The target is an endonuclease from Gammaproteobacteria, possibly one domain of it.

Target sequence: MNWSVYIIIASDHSLYTGITTDICRRWKQHSDGKGGARYFRGRKPTWLAYFEPGHDRSTASRREAEIKKWPKQKKQALLQSDSNQVSQLNGLLPTAT

Starting binder, 93 residues: ELATFKVKLDEEKKILTIQNVSDPSKKKEFDFSNAKPLPGYEGHVASSGDVLALKSKNGDRIPVQFPFENSSALVSFNPKEGSGDIKIPADEI

The predicted pose of the binder on its target:
Amino acid sequence: MNWSVYIIIASDHSLYTGITTDICRRWKQHSDGKGGARYFRGRKPTWLAYFEPGHDRSTASRREAEIKKWPKQKKQALLQSDSNQVSQLNGLLPTAT
Amino acid sequence: ELATFKVKLDEEKKILTIQNVSDPSKKKEFDFSNAKPLPGYEGHVASSGDVLALKSKNGDRIPVQFPFENSSALVSFNPKEGSGDIKIPADEI
Repeated sequence: MNWSVYIIIASDHSLYTGITTDICRRWKQHSDGKGGARYFRGRKPTWLAYFEPGHDRSTASRREAEIKKWPKQKKQALLQSDSNQVSQLNGLLPTAT
Repeated sequence: ELATFKVKLDEEKKILTIQNVSDPSKKKEFDFSNAKPLPGYEGHVASSGDVLALKSKNGDRIPVQFPFENSSALVSFNPKEGSGDIKIPADEI
């Protein structure tokens, strides 16, 4: 129940899909380049554009795999859908310090 | 060390203001009057300088992300209300 699916818009405007139990920690890892995905070695996370909480590990993994198969236009449409709960994240995303 | 900041949107001037509730002299303004679609995200995401906003097809709440020195703040607005609150460290502004 504490797993979330997220989508990040990277500095090259590509979309990165992932899952996490702690979005603030994961954002910092991607931003620091320490413990983050290799995807962010040549690009920076620019915007947390999608957040889908309420998963367990199994359901989050299946959702991530499903989204990763989608063409970019379908992922972009997801950002504006009712399933996107990024608006619930009134808060701070830490960057590298 | 978290402080409450009031976030206000002035639709006529296209200015977003973040102001510490307990210390009104601590405020920051973001001008989004020249916001444009993010390249490749036309109809979905708009940007104005460092400010990013997701365009909602429903129009009810608009998530906005704006940068500080060591972080980015995510805030959502109801366009009809034009305001909201956010808790961030007091030294961010």

The structures and binding effects described here were all computed, not measured.

The first mutant carries two changes, P63→V and A73→L. By the model it is more likely to bind than the starting design, so it becomes the incumbent. Binder position 63, on strand 7, touches target V86 as proline, and as valine it meets both V86 and S87. Position 73, on strand 8, goes from grazing target G91 and L92 to resting firmly against them. The larger nonpolar side chain at 73 probably suits L92, but the two changes came together and can't be credited separately.

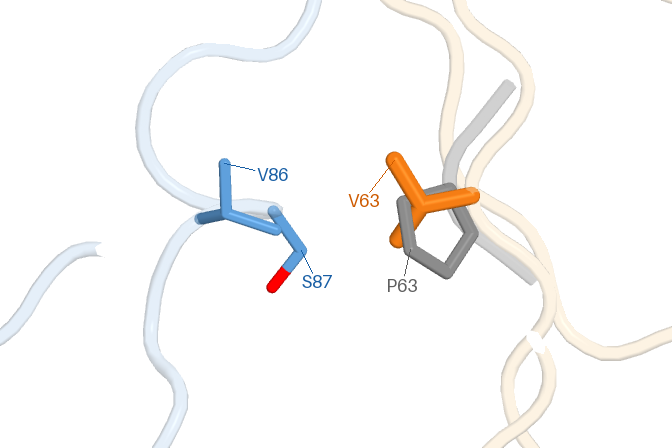
P63→V near target residues V86 and S87, with the old side chain gray, the new one orange and the target blue. Only one of the repeated predictions is pictured each time, with dashes for its possible hydrogen bonds; some don't hold up in repeat predictions, and the text doesn't count them.

The next mutant combines Q65→Y, I88→T and P89→L. It is computed to be strongly unfavorable, and the incumbent stays. In the incumbent, Q65 on strand 7 lies against target W47, and its side chain hydrogen-bonds to the backbone of L48. On strand 9, P89 packs against target L92 while I88 only grazes G91 and L92. The mutant has no reliable modelled pose, so there are no new contacts to read. Tyrosine's bulk at 65 may be part of the problem, though any of the three could be to blame.

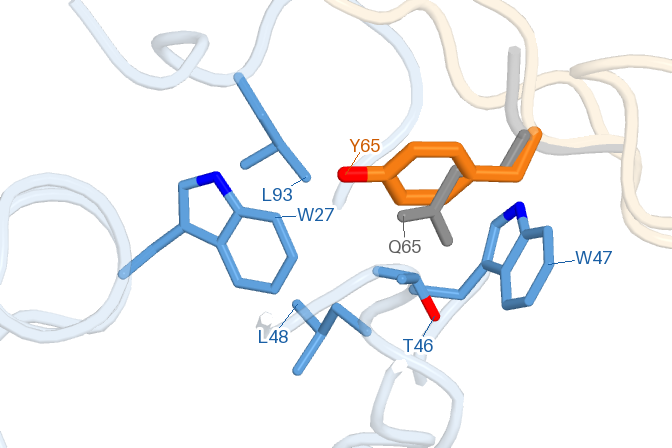
Q65→Y, with target residues W27, T46, W47, L48 and L93.

Next come D50→L, K57→Y and S72→A together. This mutant is predicted to be deleterious, so the incumbent is unchanged. D50, in a loop, gives up its backbone hydrogen bond to target W47, and L50 finds no lasting contact. On strand 6, K57 trades backbone pairing with target Q80 for tyrosine packing on L79. A72, on strand 8, keeps the backbone pairing with L93 that S72 had. Several binder residues shift onto W47, but that new packing perhaps doesn't repay the lost hydrogen bonds.

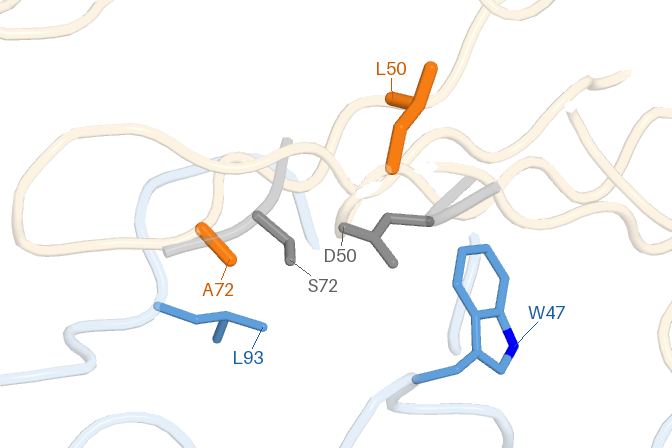
D50→L and S72→A, with target residues W47 and L93.

The following mutant has L38→N and Y41→F. By the model it is less likely to bind, and the incumbent holds. On strand 4, L38 covers target I9, H13 and W47; asparagine only grazes W47. Y41, in the loop after it, touches I9, H13, L15, K72, Q76 and L79, and its side chain hydrogen-bonds to the backbone of H13. Phenylalanine keeps I9, Q76 and L79 but has no hydroxyl for that bond. Both changes remove something, so the loss can't be pinned on either.

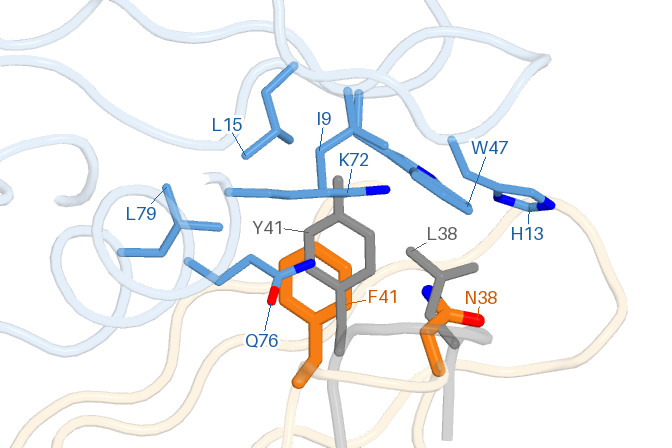
L38→N and Y41→F, with target residues I9, H13, L15, W47, K72, Q76 and L79.

Another mutant pairs L38→I with S76→A. It is predicted to be neutral, and the incumbent is kept. I38 still covers target H13 and W47 but lets go of I9. At 76, on strand 8, alanine keeps both the packing on S87 and the backbone hydrogen bond to N90. Isoleucine is as nonpolar as leucine and similar in size, which likely explains why so little changes.

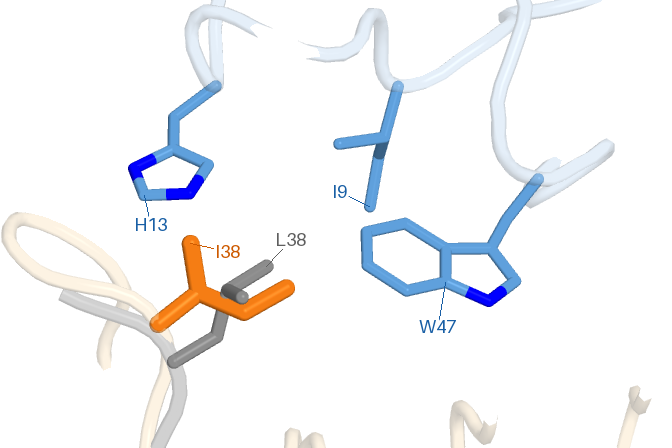
L38→I, with target residues I9, H13 and W47.

Now L38→V, L54→N and K55→Q are made at once. The mutant is computed to be highly unfavorable, so the incumbent remains. V38 reaches only target H13, losing I9 and W47. On strand 6, L54 packs on target L79, whereas N54 sits against W47 instead. Next to it, Q55 gains a backbone hydrogen bond to Q80, where K55 had only a loose touch. D50's backbone hydrogen bond to W47 also goes. The likely cost is nonpolar surface, cut at 38 and replaced by a polar group at 54, with the shares unknown.

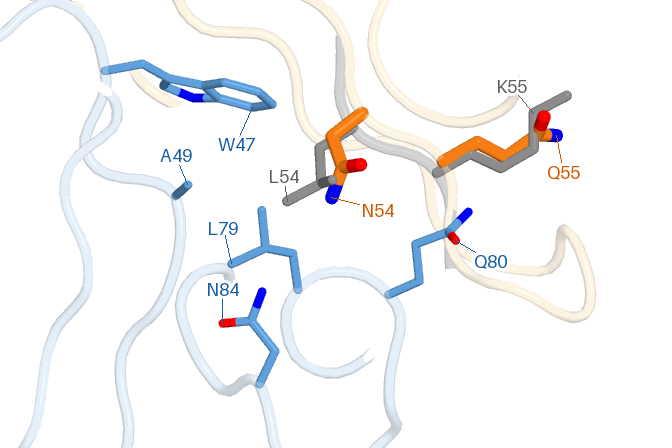
L54→N and K55→Q, with target residues W47, A49, L79, Q80 and N84.

The next pair is E42→P and S72→Q. This mutant is predicted to be beneficial and takes over as the incumbent. P42, in a loop, makes light contact with target Q76 and Q80, where E42 had nothing steady. Q72 keeps the backbone pairing with L93 and adds two things: packing on W27 and a side-chain hydrogen bond to the backbone of T46. Glutamine is longer than serine and still polar, so it can plausibly reach partners that serine can't. P42 may contribute as well.

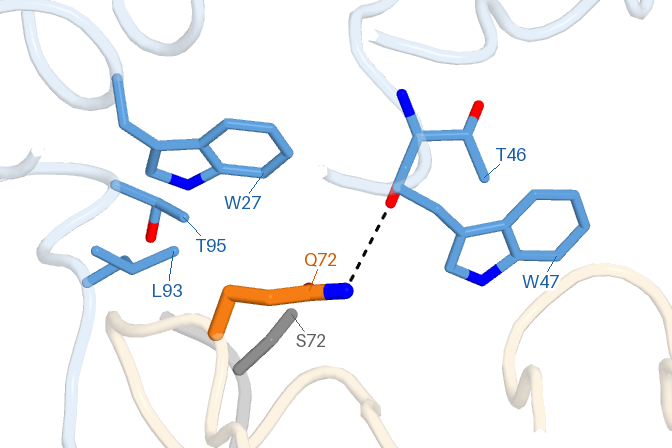
S72→Q, with target residues W27, T46, W47, L93 and T95.

K57→F and V63→A follow. By the model, this mutant is much less likely to bind, and the incumbent stays in place. F57 leaves target Q80, where K57 packed, and lands on S87. A63 still touches S87 but no longer reaches V86, as V63 did. Elsewhere, D50 and D85 lose backbone hydrogen bonds to W47 and N90, and N70 loses its backbone pairing with A96. Alanine is probably too small to fill valine's place, but the phenylalanine may matter just as much.

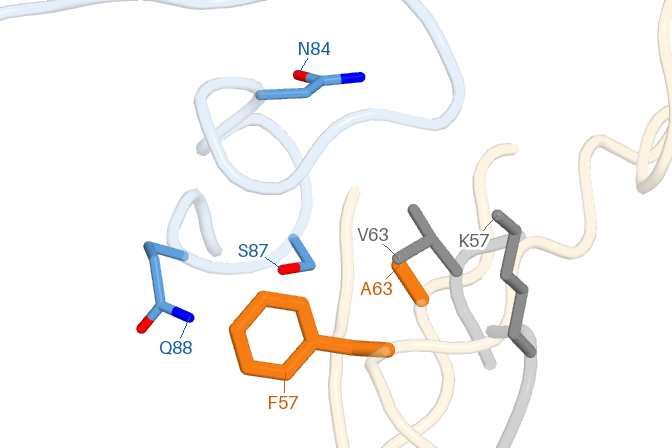
K57→F and V63→A, with target residues N84, S87 and Q88, and the old binder laid onto the new pose.

The next mutant brings N58→R, L73→F and E92→L. It is computed to be favorable and becomes the incumbent. On strand 6, N58 has no steady partner, while R58 forms a salt bridge with target D82. F73 packs on the same G91 and L92 that L73 did. Near the binder's C-terminus, its own residue 92 rests on the target's L92 both before and after. The clearest new contact is arginine's positive charge meeting aspartate's negative one, a plausible source of the gain, though the other changes aren't ruled out.

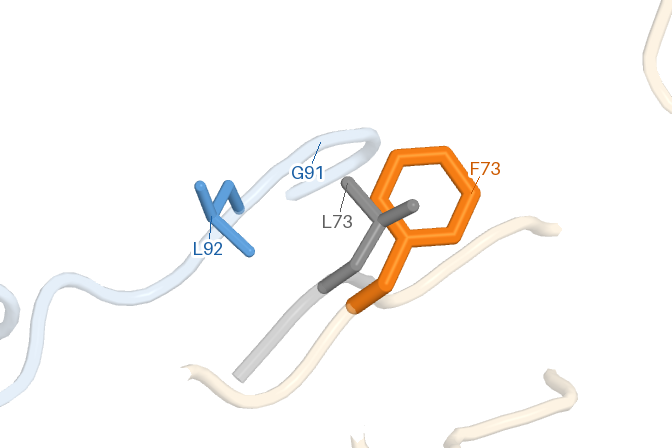
L73→F, with target residues G91 and L92.

H44→F and V75→I are tried next. The mutant is predicted to be strongly deleterious, leaving the incumbent as it was. H44, on strand 5, packs on target Q80 and hydrogen-bonds through its side chain to the backbone of Q76. F44 turns to the nonpolar I9, A49 and L79. At 75, on strand 8, both versions merely brush N90. Phenylalanine's side chain can't hydrogen-bond, so the new packing may come at too high a price.

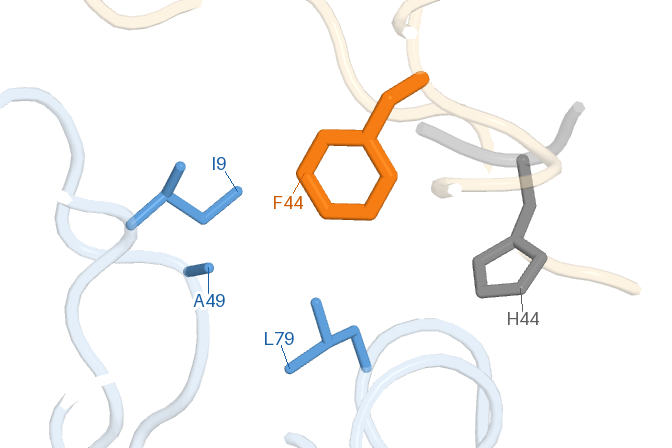
H44→F, with target residues I9, A49 and L79, and the old binder laid onto the new pose.

Then come P39→I and V45→N. This mutant is far less likely to bind, by the model, and the incumbent stands. P39, in a loop, packs on target H13, and V45, on strand 5, lightly touches I9 and L79. The mutant's pose is too uncertain to show what replaces these contacts. A polar asparagine facing nonpolar I9 and L79 is a reasonable suspect, but P39→I can't be cleared.

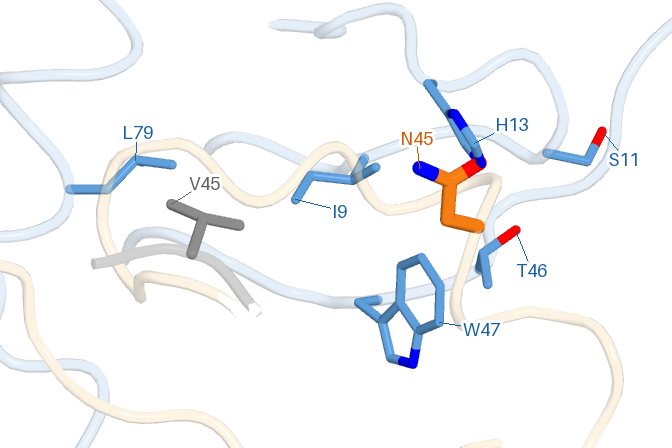
V45→N, with target residues I9, S11, H13, T46, W47 and L79, and the mutant laid onto the earlier design's pose.

Another mutant changes Q65→F, F73→Y and S76→Y. It is computed to be very unfavorable, and the incumbent is retained. F65 stays on target W47 but loses L48, including the side-chain hydrogen bond to its backbone. Y73 keeps G91 and drops L92. S76 had packed on S87 and hydrogen-bonded to both S87 and N90; Y76 only skims V86, S87 and N90. Tyrosine is much larger than serine and may crowd this spot, but all three positions lose contacts.

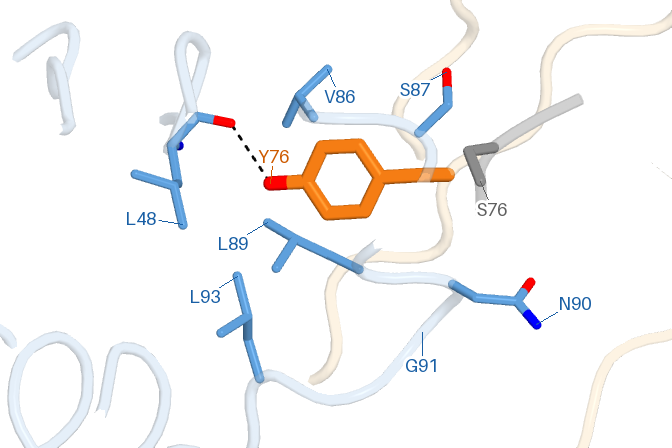
S76→Y, with target residues L48, V86, S87, L89, N90, G91 and L93, and the old binder laid onto the new pose.

L52→E and P67→K come next. This mutant is predicted to be beneficial, so it replaces the incumbent. On strand 6, E52 still packs on target W47, as L52 did. On strand 7, P67 touches nothing steadily, while K67 lies on W47. The whole pose moves: Y41 gains A49 and L79, P42 gains Q80, and L38 gives up I9 and H13. Lysine's long side chain can rest against an aromatic ring, which may help, though the shift makes the cause hard to isolate.

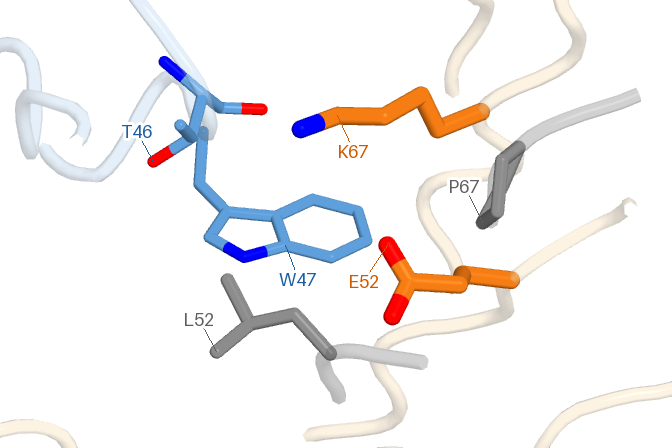
L52→E and P67→K, with target residues T46 and W47, and the old binder laid onto the new pose.

The next mutant has L74→I and N78→P. It is computed to be strongly unfavorable, and the incumbent stays. L74, on strand 8, packs on target L93 and pairs through its backbone with G91. I74 keeps both and adds L48 and L89. Residue 78, in a loop, has no steady contact either way. L38 and V45 do lose W47. Proline stiffens a backbone, so it may disturb the binder's own loop, but the contacts don't settle it.

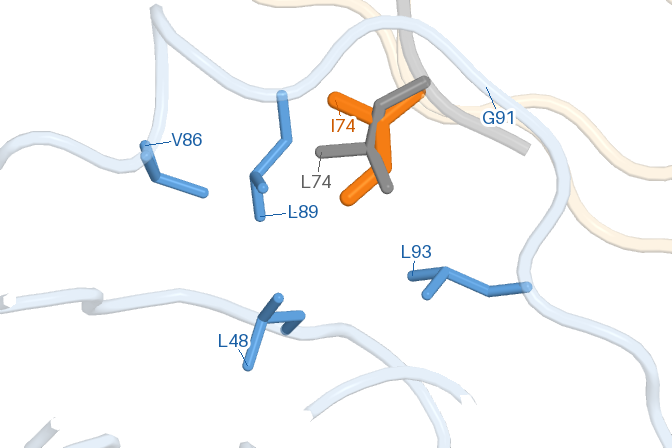
L74→I, with target residues L48, V86, L89, G91 and L93.

L74→I returns, this time with E11→P and H44→Y. By the model the mutant is less likely to bind, and the incumbent is kept. I74 again holds L93 and the G91 pairing while adding L89. Y44 packs on target L79, where H44 now has no steady contact, and residue 11 is away from the target in both versions. Y41 regains its side-chain hydrogen bond to the backbone of H13 but leaves A49, and L38 leaves W47. These contacts don't clearly explain the drop.

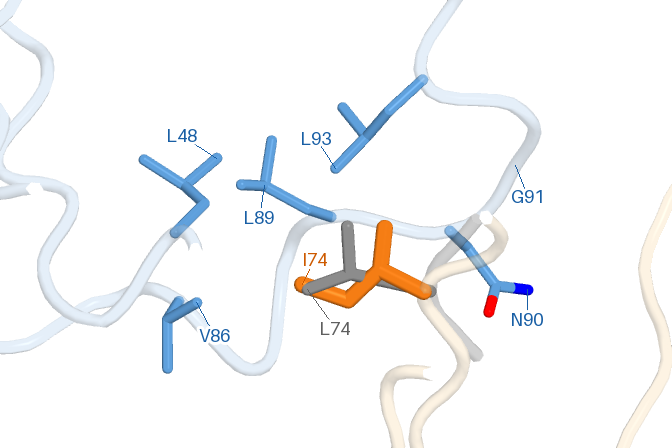
L74→I, with target residues L48, V86, L89, N90, G91 and L93.

Here L74→I is joined by K55→L. The mutant is predicted to be deleterious, so the incumbent is unchanged. Position 55 has no steady contact before or after. I74 now packs on target V86 and L89, and its backbone pairs with N90 instead of G91. R58 loses a side-chain hydrogen bond to the backbone of L79, and N70 swaps its backbone bond to T95 for one to W27. The changed pairing along strand 8 may be the cost, with either change as its source.

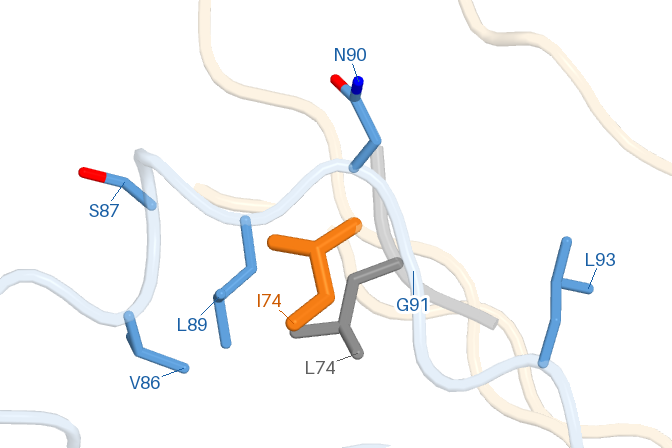
L74→I, with target residues V86, S87, L89, N90, G91 and L93.

S71→L and L74→N make up the next mutant. It is computed to be highly unfavorable, and the incumbent remains. S71, on strand 8, has a backbone hydrogen bond to target T95; L71 packs on P94 instead. N74 loses both L93 and the pairing with G91, touching V86 in their place, and the pose shifts. Polar asparagine is a poor stand-in for leucine beside L93, which probably hurts, though S71→L may share the blame.

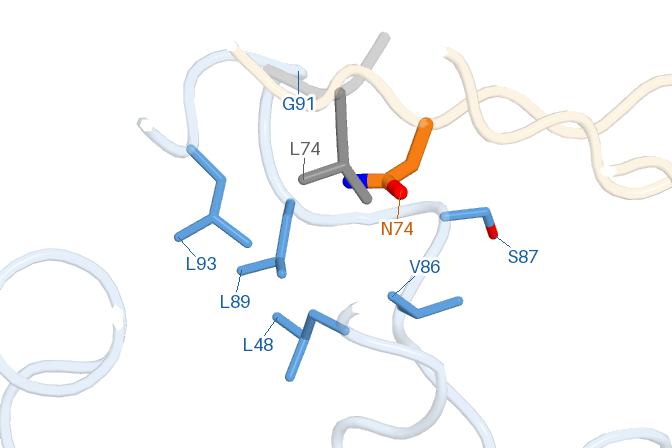
L74→N, with target residues L48, V86, S87, L89, G91 and L93.

L74→I with I88→L is next. This mutant is less likely to bind, by the model, so the incumbent holds. Residue 88 has no steady target contact in either form. I74 keeps L93 and the G91 pairing and adds L89, while L38 loses W47 and Y41 swaps A49 for L15 and a hydrogen bond to the backbone of H13. The local contacts at 74 look sound, so they don't account for the result.

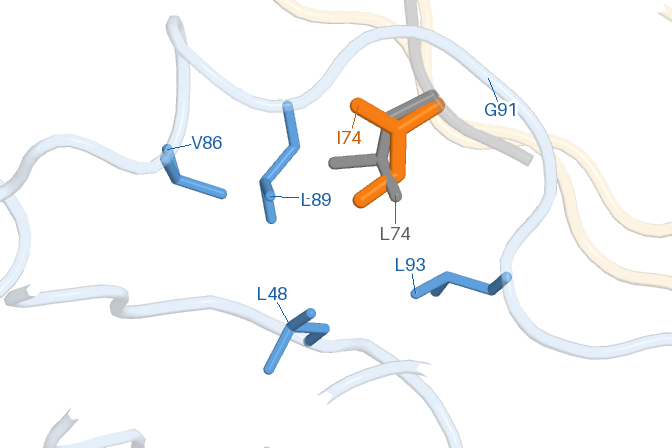
L74→I, with target residues L48, V86, L89, G91 and L93.

One more mutant joins L74→I to D85→E. It is predicted to be deleterious, and the incumbent is not replaced. On strand 9, E85 keeps the backbone hydrogen bond to target N90 that D85 makes. I74 behaves much as before, gaining L89, and again L38 leaves W47 and Y41 leaves A49. Isoleucine's branching differs from leucine's, which might nudge the binder's placement, but L74→I is never tested alone.

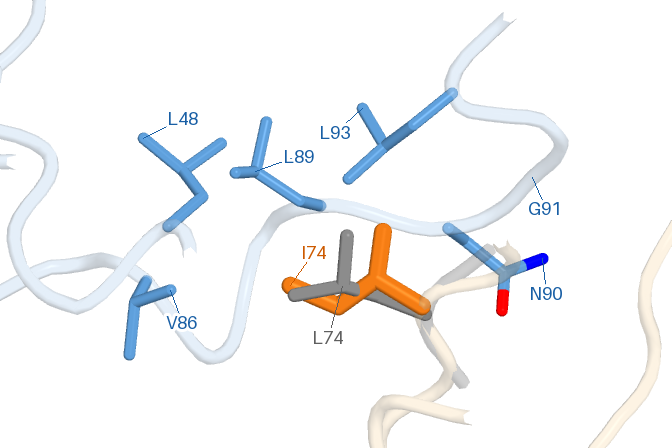
L74→I, with target residues L48, V86, L89, N90, G91 and L93.

The best design overall is therefore the mutant that added L52→E and P67→K. It also carries E42→P, N58→R, P63→V, S72→Q, A73→F and E92→L, and it is predicted to bind far better than the start.

Final binder: ELATFKVKLDEEKKILTIQNVSDPSKKKEFDFSNAKPLPGYPGHVASSGDVEALKSKRGDRIVVQFKFENSQFLVSFNPKEGSGDIKIPADLI

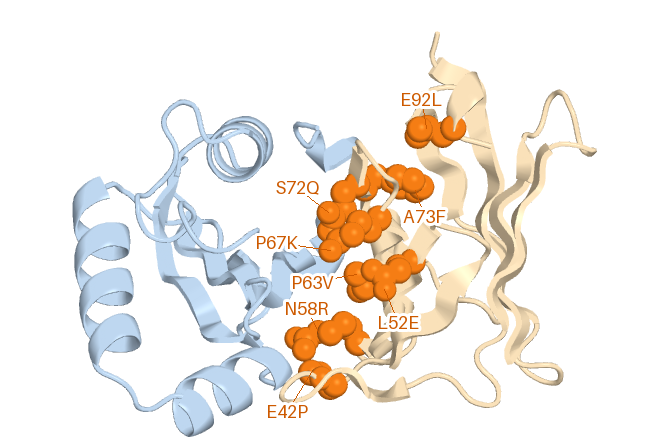
The whole final complex, with the target pale blue, the binder pale orange, and side chains that differ from the start as orange spheres.

What does this target want? The predictions favor nonpolar cover around target W47, I9 and L79, supplied by L38, Y41, V45 and L54. At 38, isoleucine is tolerated, while asparagine and the smaller valine appear only in mutants that do worse. Y41 is best left alone, and so is H44, since aromatic replacements there come with losses.

Along target residues 86 to 95, strand 8 carries much of the interface. The predictions favor a large nonpolar residue at 73, leucine at 74 and a long polar glutamine at 72, which can serve W27 and the T46 backbone. S76→A sits in a mutant with no computed cost, but tyrosine there belongs to one that drops sharply. At 63, valine looks better than alanine.

Q65 is worth keeping for W47 and the L48 backbone, since both mutants with an aromatic there fall a long way. Lysine at 67 and glutamate at 52 are compatible with W47. Arginine at 58 seems to suit its polar surroundings: it first meets D82, then in the final model hydrogen-bonds to the backbones of L79, S81 and N84.

The things to avoid, going by the predictions, are polar groups at 38, 54 and 74, bulk at 76, and casual swaps at 74. All of these changes were tested in company, so treat each as a lead to test singly.